A valine sits on a helix of the molybdopterin synthase sulfur carrier subunit from Bacteroidota, offering a small hydrophobic knob among polar neighbours. This protein is our target, and the binder is a 116-residue nanobody.

Target sequence: MEVKVIAFGKVAEITGKEFSVTASDTDTLKEQLAVQFPQLADMKFAVALNKRVTEENRVLSNNDTVALMPPYSGG

Starting nanobody: QVQLQESGGGLVQAGGSLRLSCAASGNISSIKYMGWYRQAPGKEREFVAGIGPSFILYADSVKGRFTISRDNAKNTVYLQMNSLKPEDTAVYYCAALLKYRGRTYWGQGTQVTVSS

Here is the predicted structure of the unmutated complex.
Amino acid sequence: MEVKVIAFGKVAEITGKEFSVTASDTDTLKEQLAVQFPQLADMKFAVALNKRVTEENRVLSNNDTVALMPPYSGG
Amino acid sequence: QVQLQESGGGLVQAGGSLRLSCAASGNISSIKYMGWYRQAPGKEREFVAGIGPSFILYADSVKGRFTISRDNAKNTVYLQMNSLKPEDTAVYYCAALLKYRGRTYWGQGTQVTVSS
């Protein structure tokens, strides 16, 4: 499954803002990113699938959008 | 603690081949992912290839020329580098990741020099 990834904040500084990934599910996507970008392995970030934050593994479909968001940075 | 030791670097002419090895030792039972990265002088370290239980990834610049493989019984990852170019000259680092949000362990690096 090819999905669009949109990254924000510190995550985007590491990965770039927008790119594509081929993965079967959100757990595999996170694992591939951690291998490709080792700085993410030590970083907490949230994953949203099609604008819904998910903590559980979700199956990906073609044309899904995954957002990568750093932890809240409240003031 | 995990220790990683790279070997197999050296000087080779363009078009040649080298095979890098990275042996892991210590508390290795939790290693899920391993990868190769490289850093040329004056540049940032970049991803080369990675291997996990369900995937293998390559940087676009090495696809078709480099092959990553893993021998779990020996806790060793390999990088077969074929059709080497001067642009591949760098210190090559091995890394091991326990999980996508765990600690990353790095080797000391091995120099690969490709002459034209």

Numbering runs sequentially along each chain, with no antibody scheme. Every structure here is a computed model, and every effect on binding is predicted from those models rather than measured.

That valine is the target's V35. At the start, the nanobody surrounds it with Y33 from CDR1, F55 from CDR2 and framework F47, while framework Y37 hydrogen bonds to its backbone. The binder's Y37 and W106 rest against target P38, and CDR3 reaches target K30, E31, A34, A41 and F45. Each step makes one or two substitutions in the best design so far.

Problem: Is Y33->V, in the binder's CDR1, likely to strengthen binding?

Solution: Yes, the prediction improves, and V33 is carried forward. The tyrosine lies against target E31 and V35 and hydrogen bonds to E31. Valine gives up that bond but still touches both residues. Nearby, binder L97 gains contact with target V35, while binder Y100 loses contact with E31. A compact aliphatic side chain may let the surfaces settle together more comfortably.

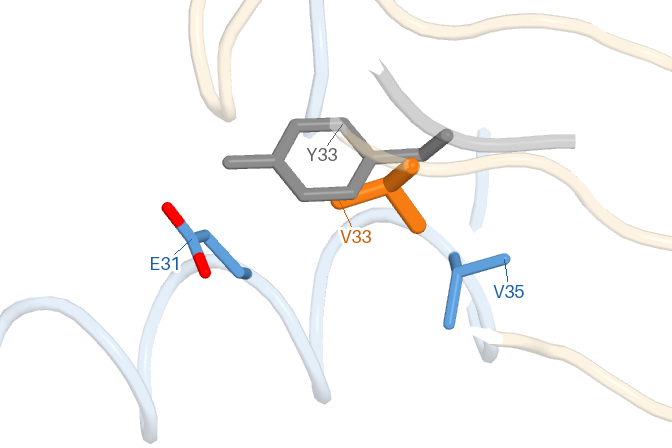
Y33->V beside target E31 and V35, with the old side chain in gray, the new one in orange and target residues in blue. Throughout, dashed lines are the polar contacts of just the one model drawn; the text counts only contacts that most of the models share.

Problem: Evaluate F55->N/Y100->L: better binder, worse binder, or equivalent?

Solution: A far worse binder is predicted, and the pair is dropped. Beforehand, F55 in CDR2 covers target T28, E31, Q32 and V35, and Y100 in CDR3 leans on target K30. The variant cannot be placed reliably on the target, so its contacts are unknown. Trading a broad ring for a small polar amide is a plausible cause, though the leucine may also contribute.

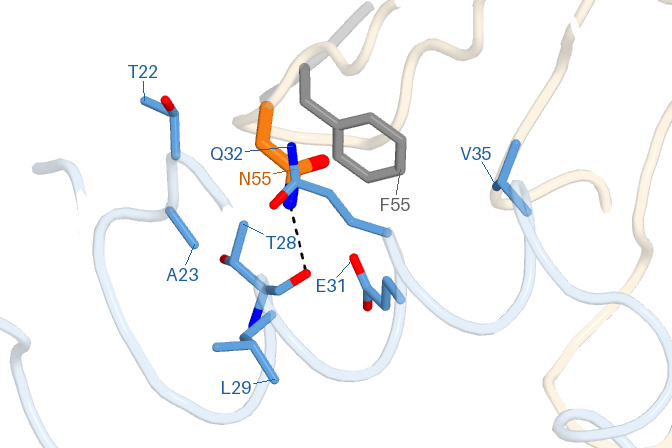
F55->N, with target residues including T28, E31, Q32 and V35.

Problem: How would binding to the target shift if the binder took on F55->H/G102->P?

Solution: It would likely weaken sharply, so neither substitution stays. No dependable binding arrangement emerges. Histidine puts a smaller, more polar ring where F55 covers the target helix, and proline restricts the CDR3 backbone where glycine grazes target A41 and D42. Either could be responsible.

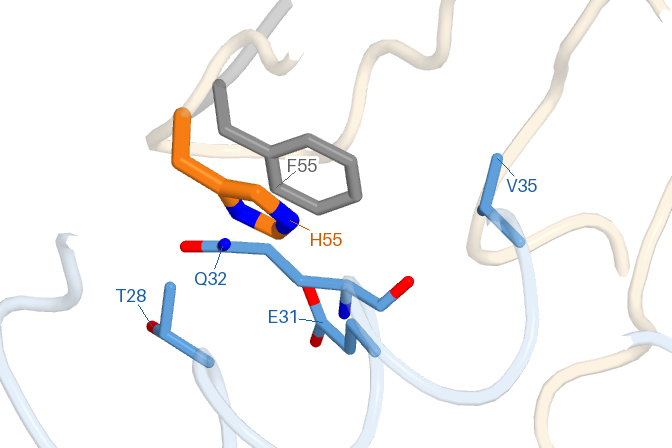
F55->H among target T28, E31, Q32 and V35.

Problem: Is G102->R/T104->V, both in CDR3, likely to strengthen binding?

Solution: Yes, likely, and both join the best design so far. Where glycine only brushes target A41 and D42, arginine lies along target K44. Position 104 stays peripheral, with threonine skimming target A41 and valine skimming P38 and A41.

The added packing may help, but it brings two positive charges together, and binder R101 loses its hydrogen bond to the backbone of target F45. The contacts do not clearly explain the gain or say which substitution supplies it.

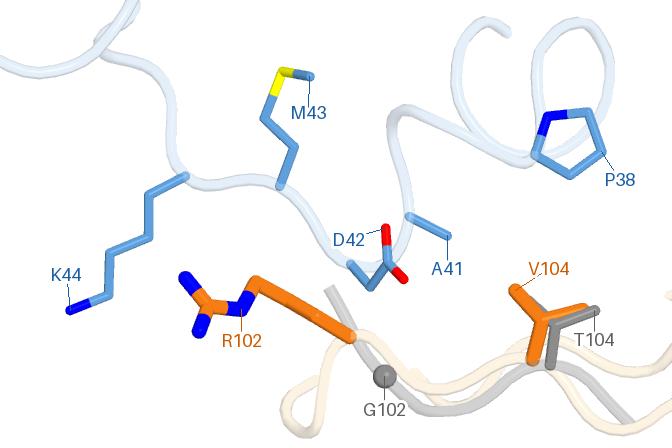
G102->R/T104->V near target P38, A41, D42, M43 and K44.

Problem: Does L57->F/L97->Q make a better binder, a worse one, or an equivalent one?

Solution: A much worse one, by prediction, and both leucines stay. L57 in CDR2 touches target Q32, while L97 in CDR3 covers target A34 and V35. The variant has no trustworthy placement to inspect. Glutamine may be too polar for that hydrophobic patch, or phenylalanine too bulky at 57, or both.

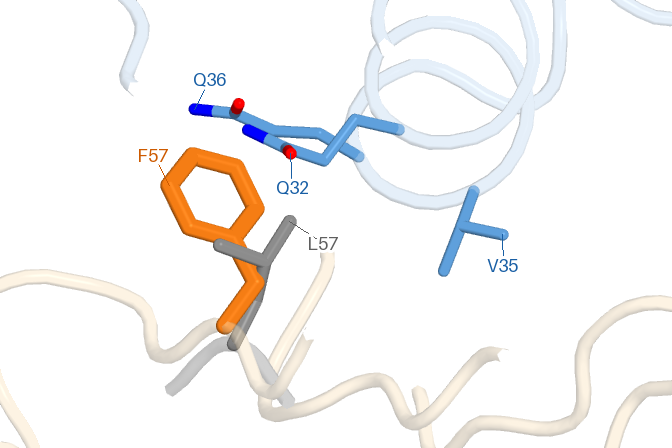
L57->F beside target Q32, V35 and Q36.

Problem: How would binding shift with G35->M, in the binder's CDR1?

Solution: It would likely weaken a great deal, so glycine is retained. Binder G35 makes only glancing contact with target V35, and with methionine there the modelling finds no convincing complex. The likely reason is space, since a long side chain could fill the room the target's valine needs. A residue with little contact may matter precisely because it is small.

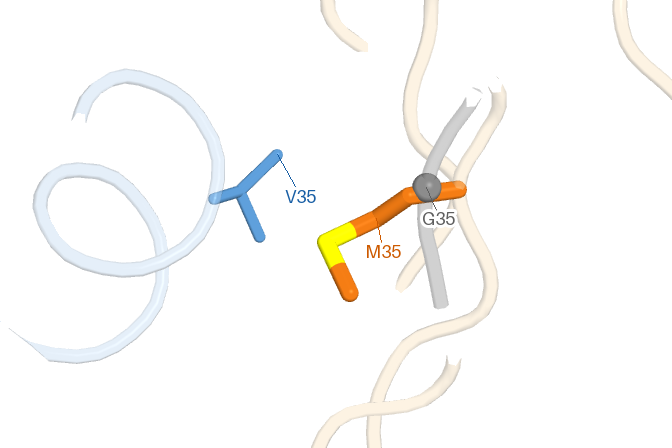
The binder's G35->M next to the target's V35.

Problem: Is V33->I likely to strengthen binding?

Solution: No, it is probably neutral, and V33 remains. Isoleucine meets the same target residues as valine, E31 and V35. Both side chains are branched and hydrophobic, and the extra carbon seems to fit in this part of CDR1 without adding anything useful.

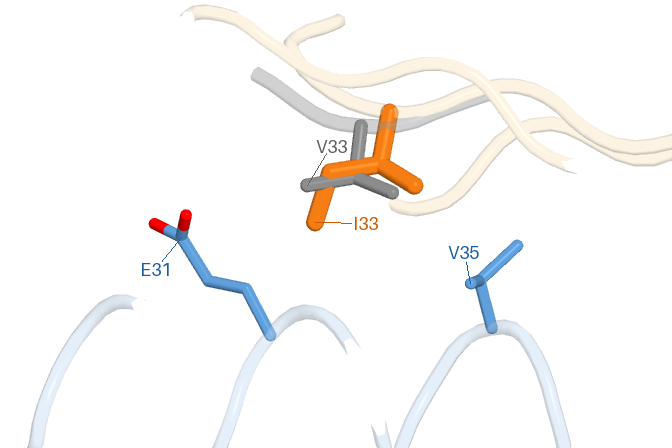
V33->I against target E31 and V35.

Problem: Evaluate S54->R/K99->L: better, worse, or equivalent?

Solution: Better predicted binding, and this becomes the best design so far. In CDR2, serine hardly reaches target T28, whereas arginine forms a salt bridge with target D25. In CDR3, lysine has no lasting partner, whereas leucine settles against target E31, A34 and A41.

Elsewhere, binder L97 picks up target A41 and binder R102 picks up D42, while binder L57 lets go of Q32. Charge pairing and extra hydrophobic cover are both reasonable explanations, but this step cannot divide the credit.

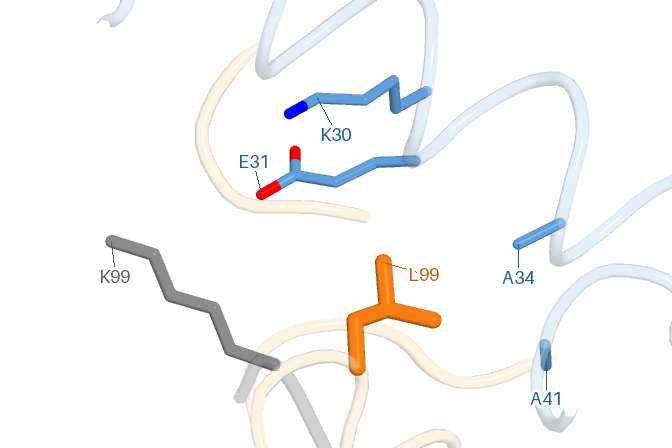
K99->L with target K30, E31, A34 and A41.

Problem: What would happen to binding if the nanobody took on G50->D/R103->Y?

Solution: It would probably fall steeply, and the pair is discarded. G50 in CDR2 just reaches target V35, and R103 in CDR3 just reaches target A41. How the variant would sit is uncertain. Forcing a charged aspartate against a hydrophobic valine could be costly, although an effect of the tyrosine cannot be excluded.

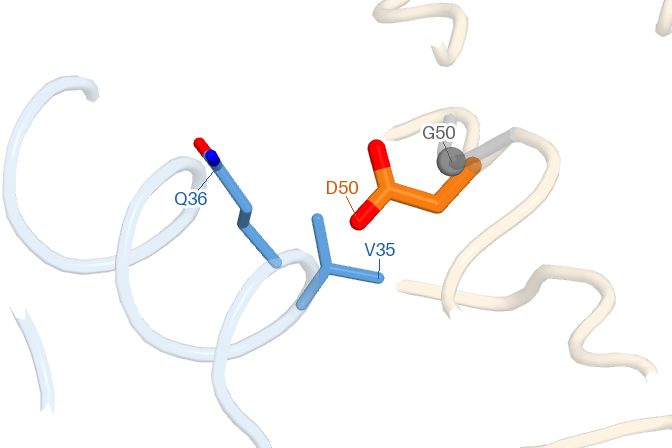
G50->D near target V35 and Q36, with the variant laid onto the earlier design's pose.

Problem: Is M34->Y/R103->V likely to strengthen binding?

Solution: No, probably neutral, so neither is kept. Binder position 34 in CDR1 only grazes target V35, before and after, and position 103 does the same with target A41. Binder L57 shifts its contact from target Q36 to Q32. Neither substituted side chain seems engaged enough to make a difference.

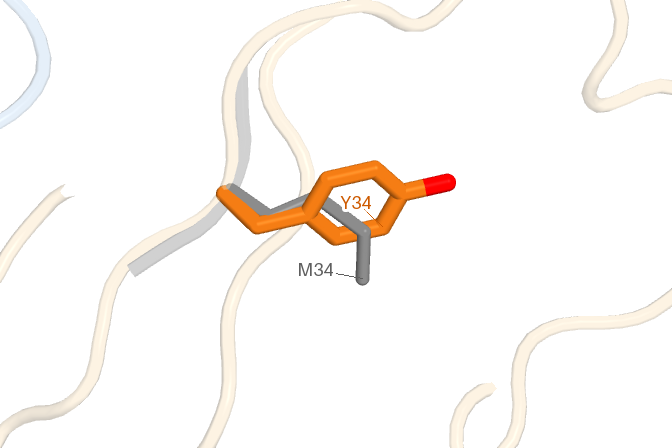
M34->Y, with no target residue close enough to draw.

Problem: Evaluate S30->T/K32->R, both in CDR1: better binder, worse binder, or equivalent?

Solution: Equivalent in the prediction, and the best design so far is unchanged. Neither serine nor threonine at 30 holds a contact with the target. At 32, arginine forms a salt bridge to target E31 that lysine lacks, and binder L57 regains target Q32. An exposed charge pair may only just repay the cost of displacing water and fixing flexible side chains in place.

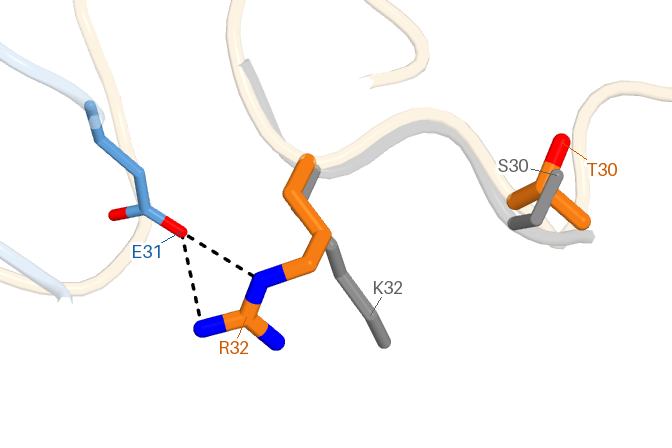
S30->T/K32->R, shown with target E31.

Problem: How would binding shift with L97->F/R102->G, both in CDR3?

Solution: It would probably not shift, so L97 and R102 stay. Phenylalanine keeps leucine's contacts with target A34, V35 and A41 and adds P38. Glycine gives up arginine's packing along target D42, M43 and K44, leaving a faint touch on A41 and D42, but also removes the positive charge beside K44. Gains and losses may cancel, or both substitutions may matter little.

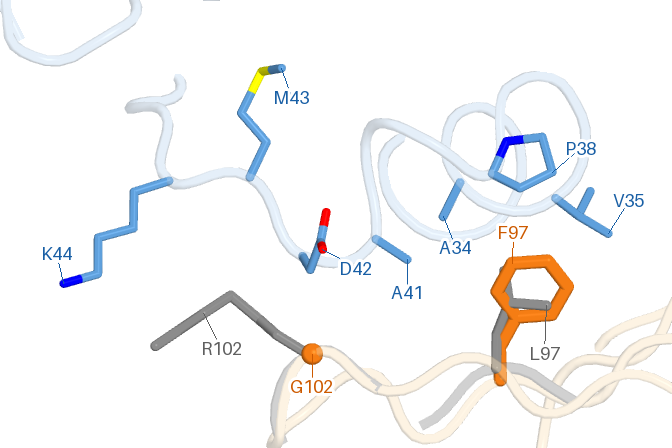
L97->F/R102->G with target A34, V35, P38 and A41 through K44.

Problem: Is F55->Y likely to strengthen binding?

Solution: No, it probably weakens it, and F55 is retained. Tyrosine still covers target T28, E31 and Q32 and adds a hydrogen bond to E31. However, it loses target V35, and the salt bridge from binder R54 to target D25 disappears. Accommodating the hydroxyl may move the ring and its neighbour in CDR2, costing more than the new bond returns.

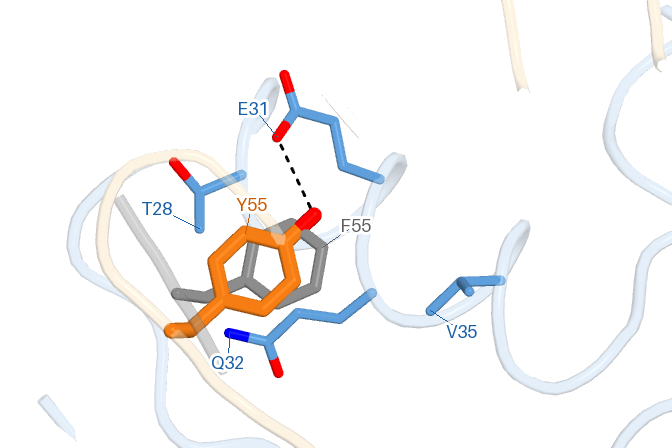
F55->Y beside target T28, E31, Q32 and V35.

Problem: Is the binder with M34->F/R102->G better, worse, or equivalent?

Solution: It is expected to be equivalent, and the pair is not adopted. Phenylalanine at binder position 34, like methionine, scarcely meets target V35. Glycine again gives up the contacts along target D42, M43 and K44 for a light touch on A41 and D42, and binder L97 loses A41. With two neutral results for pairs that remove it, R102 looks less important than its contacts suggest.

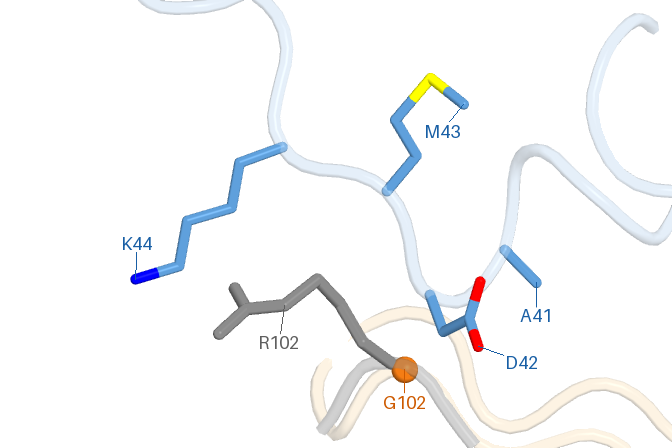
R102->G near target A41, D42, M43 and K44.

Problem: How would binding shift if the binder took on K32->R alone?

Solution: It would probably stay about the same, so K32 remains. Lysine has no steady partner, and arginine again pairs with target E31. With the substitution isolated, we can see that this salt bridge forms in the model without any clear predicted benefit.

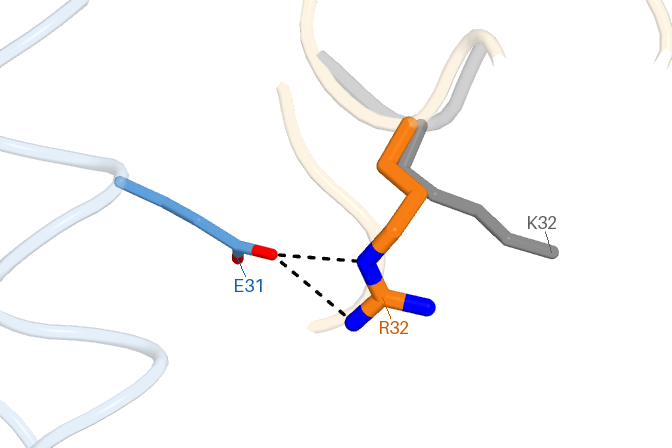
K32->R beside target E31.

Problem: Is R103->V, on its own, likely to strengthen binding?

Solution: No, it is probably neutral, and R103 stays. Arginine and valine both make only marginal contact with target A41. Since a long charged side chain and a short hydrophobic one fare alike, this CDR3 position seems to contribute little directly.

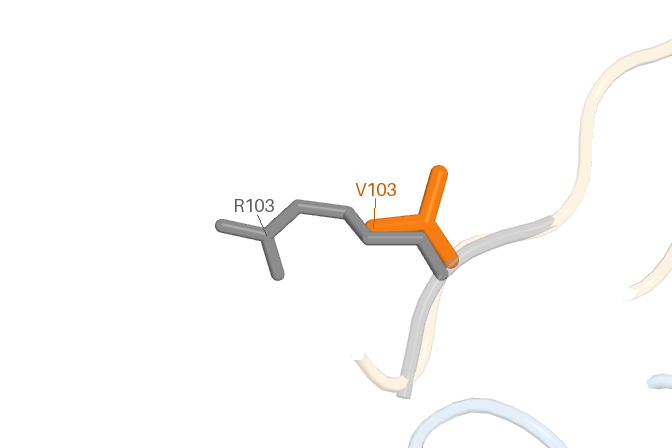
R103->V, with no target residue near enough to show.

The best design overall comes from the eighth step and carries Y33->V/S54->R/K99->L/G102->R/T104->V. It is predicted to bind far better than the starting nanobody, and its interface is modelled with confidence.

Final nanobody: QVQLQESGGGLVQAGGSLRLSCAASGNISSIKVMGWYRQAPGKEREFVAGIGPRFILYADSVKGRFTISRDNAKNTVYLQMNSLKPEDTAVYYCAALLLYRRRVYWGQGTQVTVSS

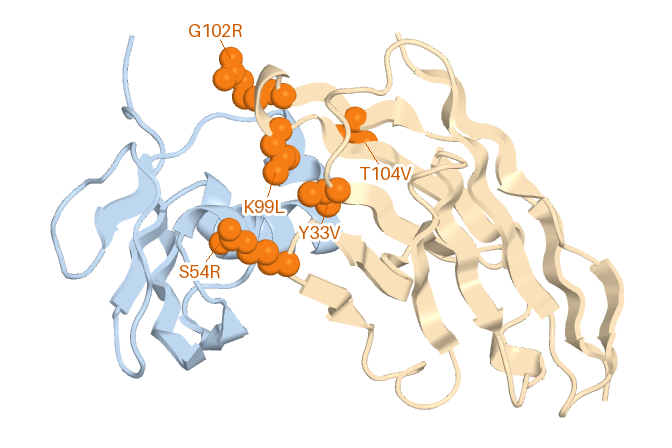
The whole final complex, with the target in pale blue, the binder in pale orange and the side chains that differ from the start as orange spheres.

So what does this target want? The predictions favor a close hydrophobic fit around its V35 and nearby A34, P38 and A41. On the binder, that means valine or isoleucine at 33, phenylalanine at 55, and nonpolar side chains at 97 and 99, with leucine serving at both. Framework Y37, F47 and W106 complete this surface, though no step tests them. At the rim, the favored design has an arginine at 54 that reaches target D25, a gain seen only together with L99.

The predictions argue against bulk at binder G35 and against even an added hydroxyl on F55. Paired substitutions also cast suspicion on charge at G50, polarity at 97, a ring at 57 and proline at 102. Binder positions 30, 32, 34 and 103 accept some changes without benefit, and R102 appears replaceable by glycine. Extra hydrogen bonds or salt bridges to target E31 bring no predicted gain, so avoid giving up the fit around V35 to make them.